# Exploring antibody mutations against a bacterial toxin

The target was a bacterial toxin: MEKKDIDKPEKSNTIVYTIRWNPTKSARLKRIRGVSFEEIIHTKLLYICDHPSRNDQQVFIFDYKGYIWAVPFVIDSEGIFLKTLYPSRKFKKIYKKG

The starting antibody Fv, numbered sequentially along each chain: VH: EVQLVQSGAEVKKPGESLKISCKGSGYTFSDGVIGWVRQMPGKGLEWMGDIILPVDNTYYSEKFKVQVTISADKSISTAYLQWSSLKASDTAMYYCARTSLDNLIAGIYWGQGTLVTVSS VL: DIVMTQTPLSLSVTPGQPASISCRSSQSLLPLKNLNLAHWYLQKPGQSPQLLIYEASNRFEGVPDRFSGSGSGTDFTLKISRVEAEDVGVYYCMQFFLRPYTFGQGTKVEIK

Here is the predicted structure of the unmutated complex.
């Protein structure tokens, strides 16, 4: 038989990530807000929502280090680009009520 | 057990208004998302929009954005879908569906549907 | 908008035989490693849709293990290892990555 039937697109698509960010900004966010992009993308993703004011952006919602973090992103020809991260008081009230 | 119970079938004429409801029970209604899905006769499913209840944010598919209003009354655990002026092309089955805010699983529980018939 | 394309649109299956339904998206549904935001629903005749498979490959609770999902990125497959009479209905794939959320056209499964 000519090809591997299941080893296919699933593995190759999963491994070929195009999640990118500005490394200088990631280092600055770590200094100022205590969290970098490198660490947040491996934490618990809770939700994906529309950006409240940027109609071409979506926002990842993560649970990390006792806070709920919002990570706005865009999708371009190279994949996902992370814009920034900040703690979300709105979603903290939802997930950390008690 | 989680339930979504929708209001009964409606027969309306073009130009009339309508507000249908979706009442949730068996979970904390205000902690979730209620989405609305249209199914035209003999057709597939179309997502219309949703409301994120803890923050009362609504989102609409562009196709439905000016056609309907999504709202909720959290004090009675009820979400609404509303038309100000019905058209014959609004004849369809309308479902509400619950999505959780702590995972990425859409449409975990569905209402029984509300059949809306718009004809003269 | 992300377009979800199902094939076939109709299946007629002898009881006990396997069935396979394909769903393709117009762009990747894999925003993060190992997180495919594709779901599968069954709408039995006269009923509301019910969740079968979430995130491409996870069976929802109470779903028989004859149902399985696979695929990643843009290509997803739902398989029924042995079709039973209660499996009749219309199967939909759905993307839950980017608004507006979209469904495939549906695949009607019938027993012959």
């Amino acid at each position: 038989m000519e090809k591997k039937d299941i080893d296919k697109p699933e593995k190759s698509n999963t491994i070929v990530y195009t999640i990118r960010w500005n490394p200088t900004k990631s280092a600055r966010l770590k200094r100022i807000r205590g969290v970098s992009f490198e660490e947040i993308i491996h934490t618990k993703l809770l939700y994906i929502c529309d950006h409240p004011s940027r109609n071409d952006q979506q926002v990842f919602i993560f649970d990390y280090k006792g806070y709920i973090w919002a990570v706005p992103f865009v999708i371009d020809s190279e994949g996902i680009f992370l814009k920034t991260l900040y703690p979300s008081r709105k979603f903290k009230k939802i997930y950390k009520k008690g | 057990e989680v339930q979504l119970v929708q209001s009964g079938a409606e027969v309306k004429k073009p130009g009339e208004s309508l507000k249908i409801s979706c009442k949730g029970s068996g979970y904390t209604f205000s902690d979730g998302v209620i989405g609305w899905v249209r199914q035209m006769p003999g057709k597939g499913l179309e997502w219309m929009g949703d409301i994120i209840l803890p923050v009362d944010n609504t989102y609409y598919s562009e196709k439905f954005k000016v056609q309907v209003t999504i709202s909720a009354d959290k004090s009675i655990s009820t979400a609404y879908l509303q038309w100000s002026s019905l058209k014959a092309s609004d004849t369809a089955m309308y479902y509400c569906a619950r999505t959780s805010l702590d995972n990425l699983i859409a449409g975990i529980y569905w209402g029984q549907g509300t059949l809306v018939t718009v004809s003269s | 908008d992300i377009v979800m394309t199902q094939t076939p649109l109709s299946l007629s299956v002898t009881p006990g035989q396997p069935a396979s339904i394909s769903c393709r998206s117009s762009q990747s549904l894999l925003p993060l490693k190992n997180l495919n935001l594709a779901h599968w629903y069954l709408q039995k005749p006269g009923q509301s849709p019910q969740l079968l498979i979430y995130e491409a490959s996870n069976r929802f609770e109470g779903v028989p293990d004859r149902f399985s999902g696979s695929g990643s990125g843009t290509d997803f497959t739902l398989k029924i290892s042995r079709v039973e009479a209660e499996d009749v209905g219309v199967y939909y794939c759905m993307q839950f990555f980017l608004r507006p959320y979209t469904f495939g056209q549906g695949t009607k499964v019938e027993i012959k």

All structures and effects on binding were computed, and none was tested in an experiment.

## VH Asn103Phe

For the VH Asn103Phe candidate, binding was expected to be weaker than the starting design's. The asparagine, in CDR-H3, had only grazed the toxin's Leu46. With phenylalanine there, the complex could not be modeled reliably, so it was unclear what the larger ring disturbed.

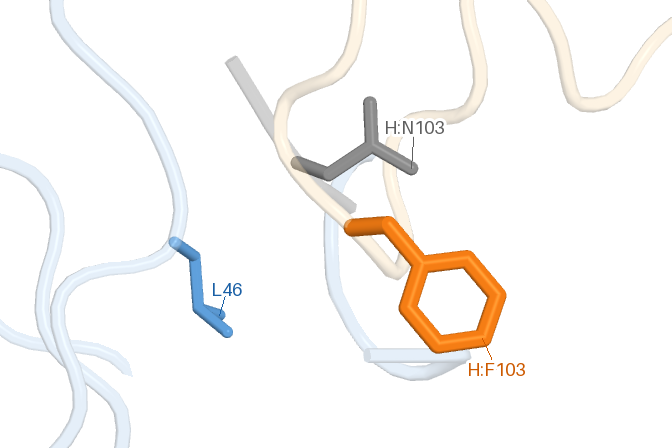
VH Asn103Phe near the toxin's Leu46, with the old side chain in gray, the new one in orange and the toxin in blue. In every panel, a dashed line is a polar contact in that particular model; the text follows the consensus of the predictions, so the two can differ.

## VL Asn34Phe

The VL Asn34Phe candidate's predicted affinity was lower than the starting design's. This CDR-L1 asparagine had no consistent contact with the toxin, yet replacing it left the binding mode uncertain. The small polar residue may have mattered to the loop's shape.

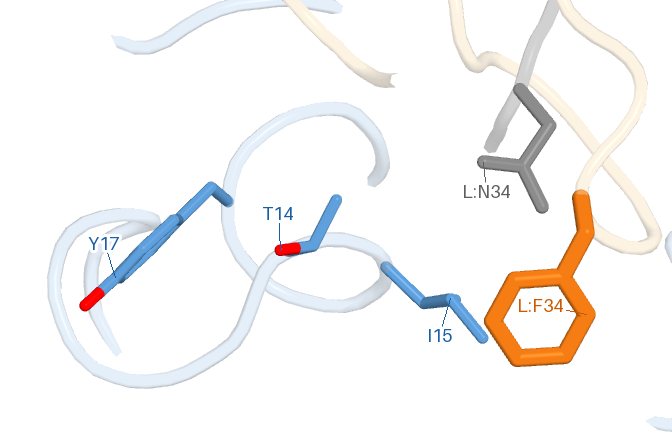
VL Asn34Phe with the toxin's Thr14, Ile15 and Tyr17.

## VH Tyr59Arg

Weaker binding was computed for VH Tyr59Arg, and the starting design stayed ahead. In CDR-H2, the tyrosine had rested against the toxin's Asp50. Arginine could in principle pair with that acid, but no dependable structure emerged. The ring's packing was perhaps worth more than an opposite charge.

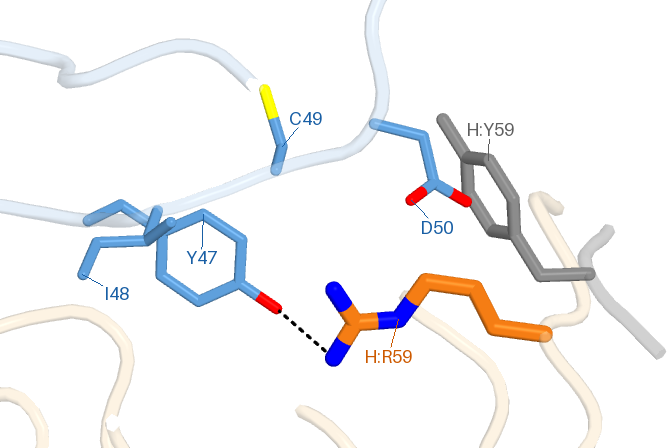
VH Tyr59Arg with the toxin's Tyr47, Ile48, Cys49 and Asp50.

## VH Val55Leu

VH Val55Leu brought a large predicted improvement and became the best design so far. Valine, in CDR-H2, had packed against the toxin's Lys90. Leucine kept that contact and also reached Phe91 and Ile94 on the same helix, suggesting that its extra length covered the hydrophobic patch more fully. Elsewhere, VL Gln27 gained a hydrogen bond to the toxin's Tyr17.

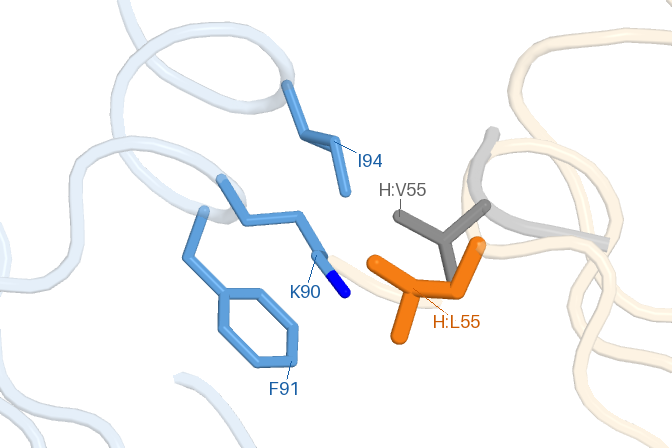
VH Val55Leu with the toxin's Lys90, Phe91 and Ile94.

## VL Pro31Leu

After VL Pro31Leu was added to the Val55Leu design, modeled affinity fell sharply. The CDR-L1 proline had sat against the toxin's Phe60, and the leucine candidate could not be placed with confidence. Proline restricts the backbone as well as offering a nonpolar surface, and leucine may have failed to replace that rigidity.

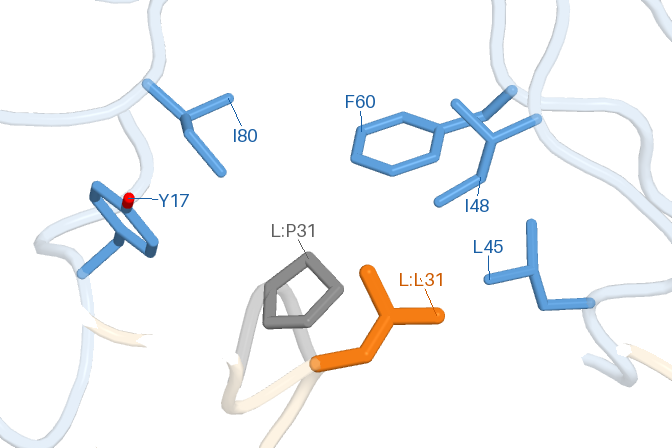
VL Pro31Leu overlaid on the earlier design's pose, with the toxin's Tyr17, Leu45, Ile48, Phe60 and Ile80.

## VL Phe97Asn

Against the best design so far, VL Phe97Asn was predicted to make a much poorer binder. The CDR-L3 phenylalanine had nestled among the toxin's Tyr17, Ile48 and Ile75. Asparagine gave no reliable complex, plausibly because a small polar amide could not substitute for a ring in such hydrophobic surroundings.

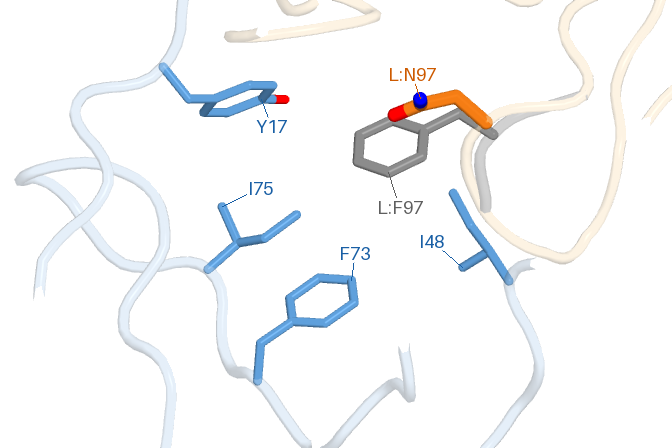
VL Phe97Asn overlaid on the earlier design's pose, with the toxin's Tyr17, Ile48, Phe73 and Ile75.

## VL Pro31Ala

With VL Pro31Ala, binding was expected to be far weaker than in the best design so far. Removing the proline that met the toxin's Phe60 again left the complex uncertain. Since both smaller and larger replacements fared badly, proline's shape and backbone constraint seemed more important than size alone.

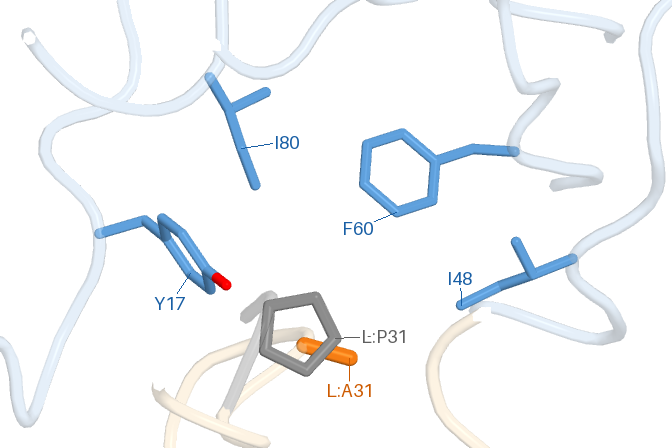
VL Pro31Ala overlaid on the earlier design's pose, with the toxin's Tyr17, Ile48, Phe60 and Ile80.

## VH Asn103Ile

The VH Asn103Ile candidate's computed affinity was lower than that of the best design so far. Asparagine had brushed the toxin's Leu46, whereas isoleucine found no lasting contact. Together with the phenylalanine result, this suggested that hydrophobic side chains did not suit this spot in CDR-H3.

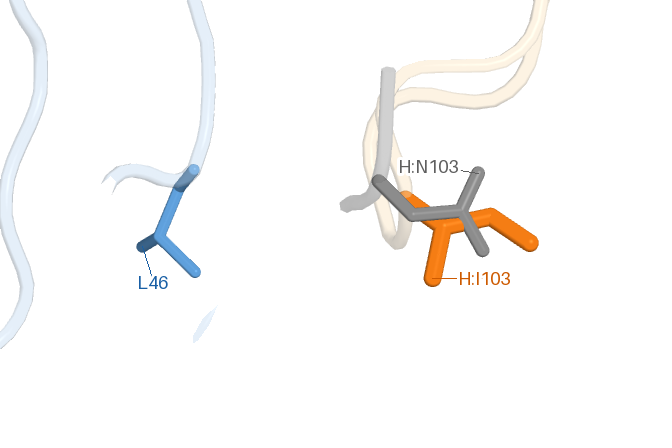
VH Asn103Ile with the toxin's Leu46.

## VH Asp102Ile

Essentially unaltered binding was computed for VH Asp102Ile, and the mutation was not kept. Both aspartate and isoleucine leaned on the toxin's Tyr95 from CDR-H3, so that contact apparently did not require a negative charge.

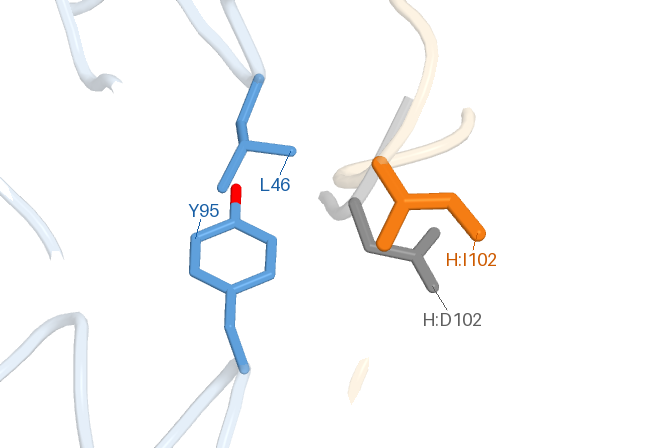
VH Asp102Ile with the toxin's Leu46 and Tyr95.

## VL Lys33Pro

VL Lys33Pro was a predicted improvement and joined VH Val55Leu in the best design so far. The CDR-L1 lysine had no stable partner on the toxin, and proline only lightly touched its Ile19. Neighboring VL Leu32 gained packing against the toxin's Ile41, while VL Ser28 lost a backbone hydrogen bond to the toxin's Tyr17. With so little direct contact, the benefit may have come from stiffening the loop.

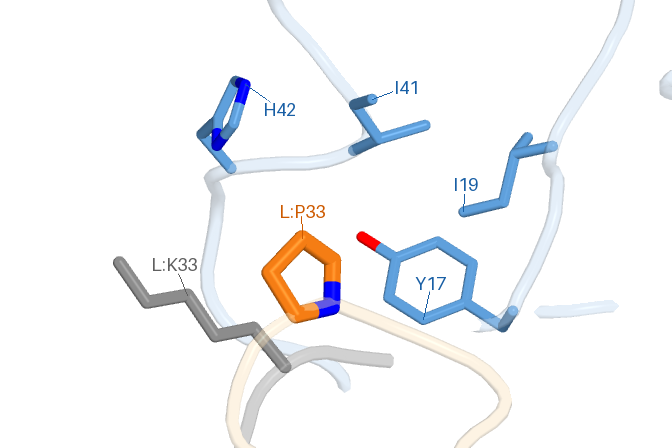
VL Lys33Pro with the toxin's Tyr17, Ile19, Ile41 and His42.

## VL Tyr101Trp

After VL Tyr101Trp, predicted affinity dropped below that of the double mutant. The CDR-L3 tyrosine had skimmed the toxin's Tyr47 and Ile48, and tryptophan retained only the faint touch on Tyr47. The larger ring may have fitted less well, though such light contacts explained little.

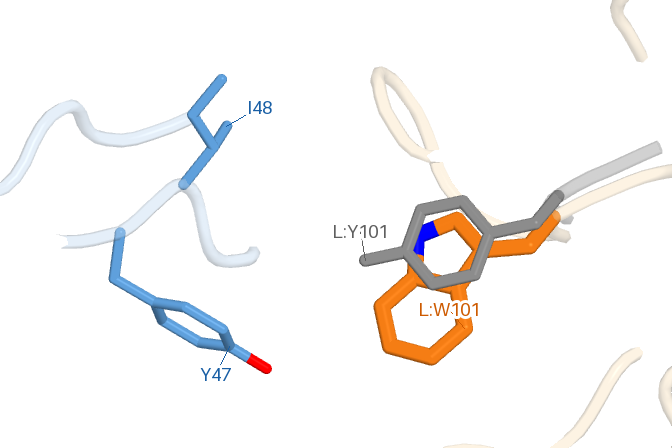
VL Tyr101Trp with the toxin's Tyr47 and Ile48.

## VL Pro33Ile

VL Pro33Ile was predicted to leave a far poorer binder than the best design so far, so proline stayed. Its glancing contact with the toxin's Ile19 disappeared, and isoleucine made no steady replacement. Proline had now outperformed both a charged and a hydrophobic residue, which pointed toward a role in loop conformation.

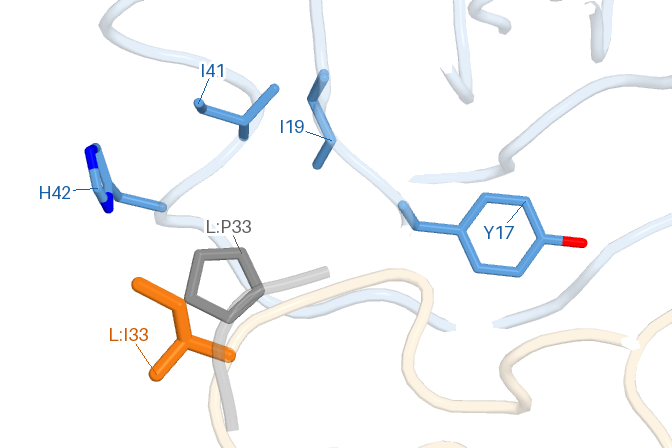
VL Pro33Ile with the toxin's Tyr17, Ile19, Ile41 and His42.

## VH Leu55Tyr

For VH Leu55Tyr, expected binding was much weaker than in the best design so far. On the toxin's helix, tyrosine kept Ile94 but exchanged Lys90 and Phe91 for Lys93. VH Asp102 also lost its packing against the toxin's Tyr95. Valine had seemingly been too short for this patch and tyrosine too bulky, with leucine fitting between them.

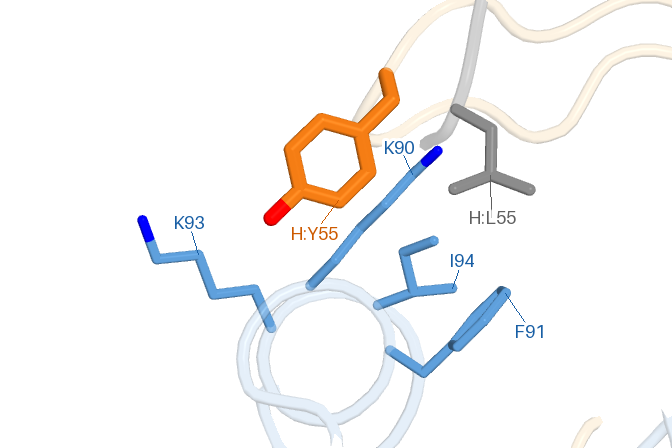
VH Leu55Tyr with the toxin's Lys90, Phe91, Lys93 and Ile94.

## VH Asp102Arg

The VH Asp102Arg candidate's modeled affinity roughly matched that of the best design so far. Arginine preserved the packing against the toxin's Tyr95 and added a hydrogen bond to its backbone. VL Gln27 and VL Leu32 also gained packing against the toxin's Tyr17 and Phe60, respectively. The contacts did not explain why these additions brought no benefit, and aspartate was retained.

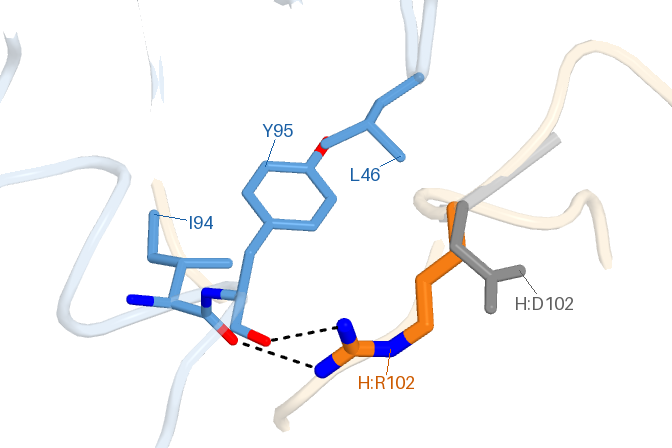
VH Asp102Arg with the toxin's Leu46, Ile94 and Tyr95.

## VH Val33Phe

Little change in binding was computed for VH Val33Phe, which was not carried forward. The CDR-H1 valine had just reached the toxin's Tyr47, while phenylalanine made no persistent contact. VH Asp102 lost its packing against the toxin's Tyr95, as did VL Leu98 against the toxin's Ile75, with no evident net cost.

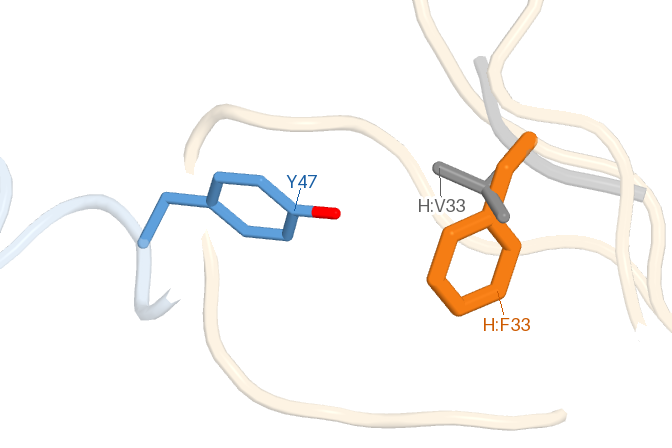
VH Val33Phe with the toxin's Tyr47.

## VH Asn57Glu

VH Asn57Glu was a predicted improvement on the best design so far and was kept. The CDR-H2 asparagine had lacked a steady partner, but glutamate formed a salt bridge with the toxin's Lys90. Its negative charge and longer reach probably accounted for the gain. Meanwhile, VL Ser28 recovered its backbone hydrogen bond to the toxin's Tyr17, and VH Leu101 lost packing against the toxin's Tyr95.

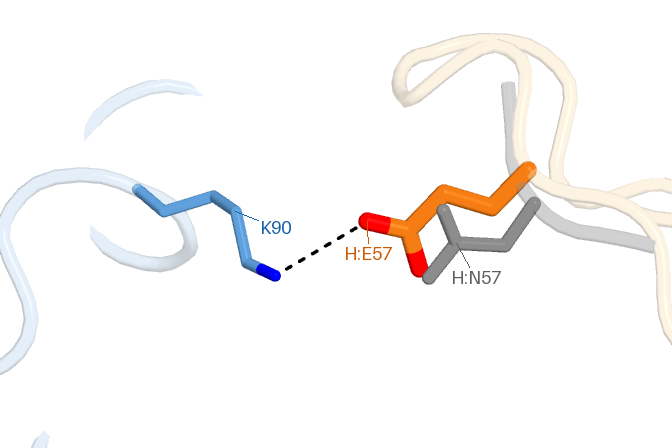
VH Asn57Glu with the toxin's Lys90.

## VH Val55Leu, VH Asn57Glu and VL Lys33Pro together

The best design overall carried these three mutations. Its interface was modeled with confidence, and it was predicted to bind far better than the starting design.

Its sequence was: VH: EVQLVQSGAEVKKPGESLKISCKGSGYTFSDGVIGWVRQMPGKGLEWMGDIILPLDETYYSEKFKVQVTISADKSISTAYLQWSSLKASDTAMYYCARTSLDNLIAGIYWGQGTLVTVSS VL: DIVMTQTPLSLSVTPGQPASISCRSSQSLLPLPNLNLAHWYLQKPGQSPQLLIYEASNRFEGVPDRFSGSGSGTDFTLKISRVEAEDVGVYYCMQFFLRPYTFGQGTKVEIK

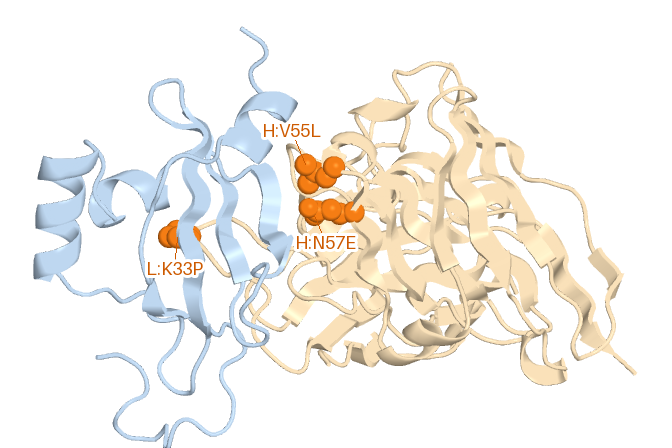
The whole final complex, with the toxin in pale blue, the antibody in pale orange and side chains that differ from the start as orange spheres.

## What this toxin wanted from a binder

The predictions favored hydrophobic coverage of the toxin's strands and adjoining loops. VL Phe97 met the toxin's Tyr17, Ile48, Phe73 and Ile75, while VL Pro31 and Leu32 together covered its Leu45, Phe60 and Phe62. VH Leu101 and Leu104, though never varied, lay against the toxin's Tyr47, and tyrosine was preferred to arginine at VH 59, beside the toxin's Asp50.

Along the toxin's helix, the models favored a medium-sized aliphatic side chain, leucine, at VH 55 and an acidic glutamate at VH 57 facing the toxin's Lys90. In CDR-L1 they favored proline at both VL 31 and VL 33, probably for loop shape. VH 102 tolerated acidic, basic and hydrophobic residues alike.

The predictions argued most strongly against replacing either proline, putting a small polar residue at VL 97 or enlarging VH 55 to tyrosine. They also discouraged hydrophobic replacements for VH Asn103 and VL Asn34, and tryptophan at VL 101. Adding aromatic bulk where the antibody had little contact with the toxin never improved predicted binding.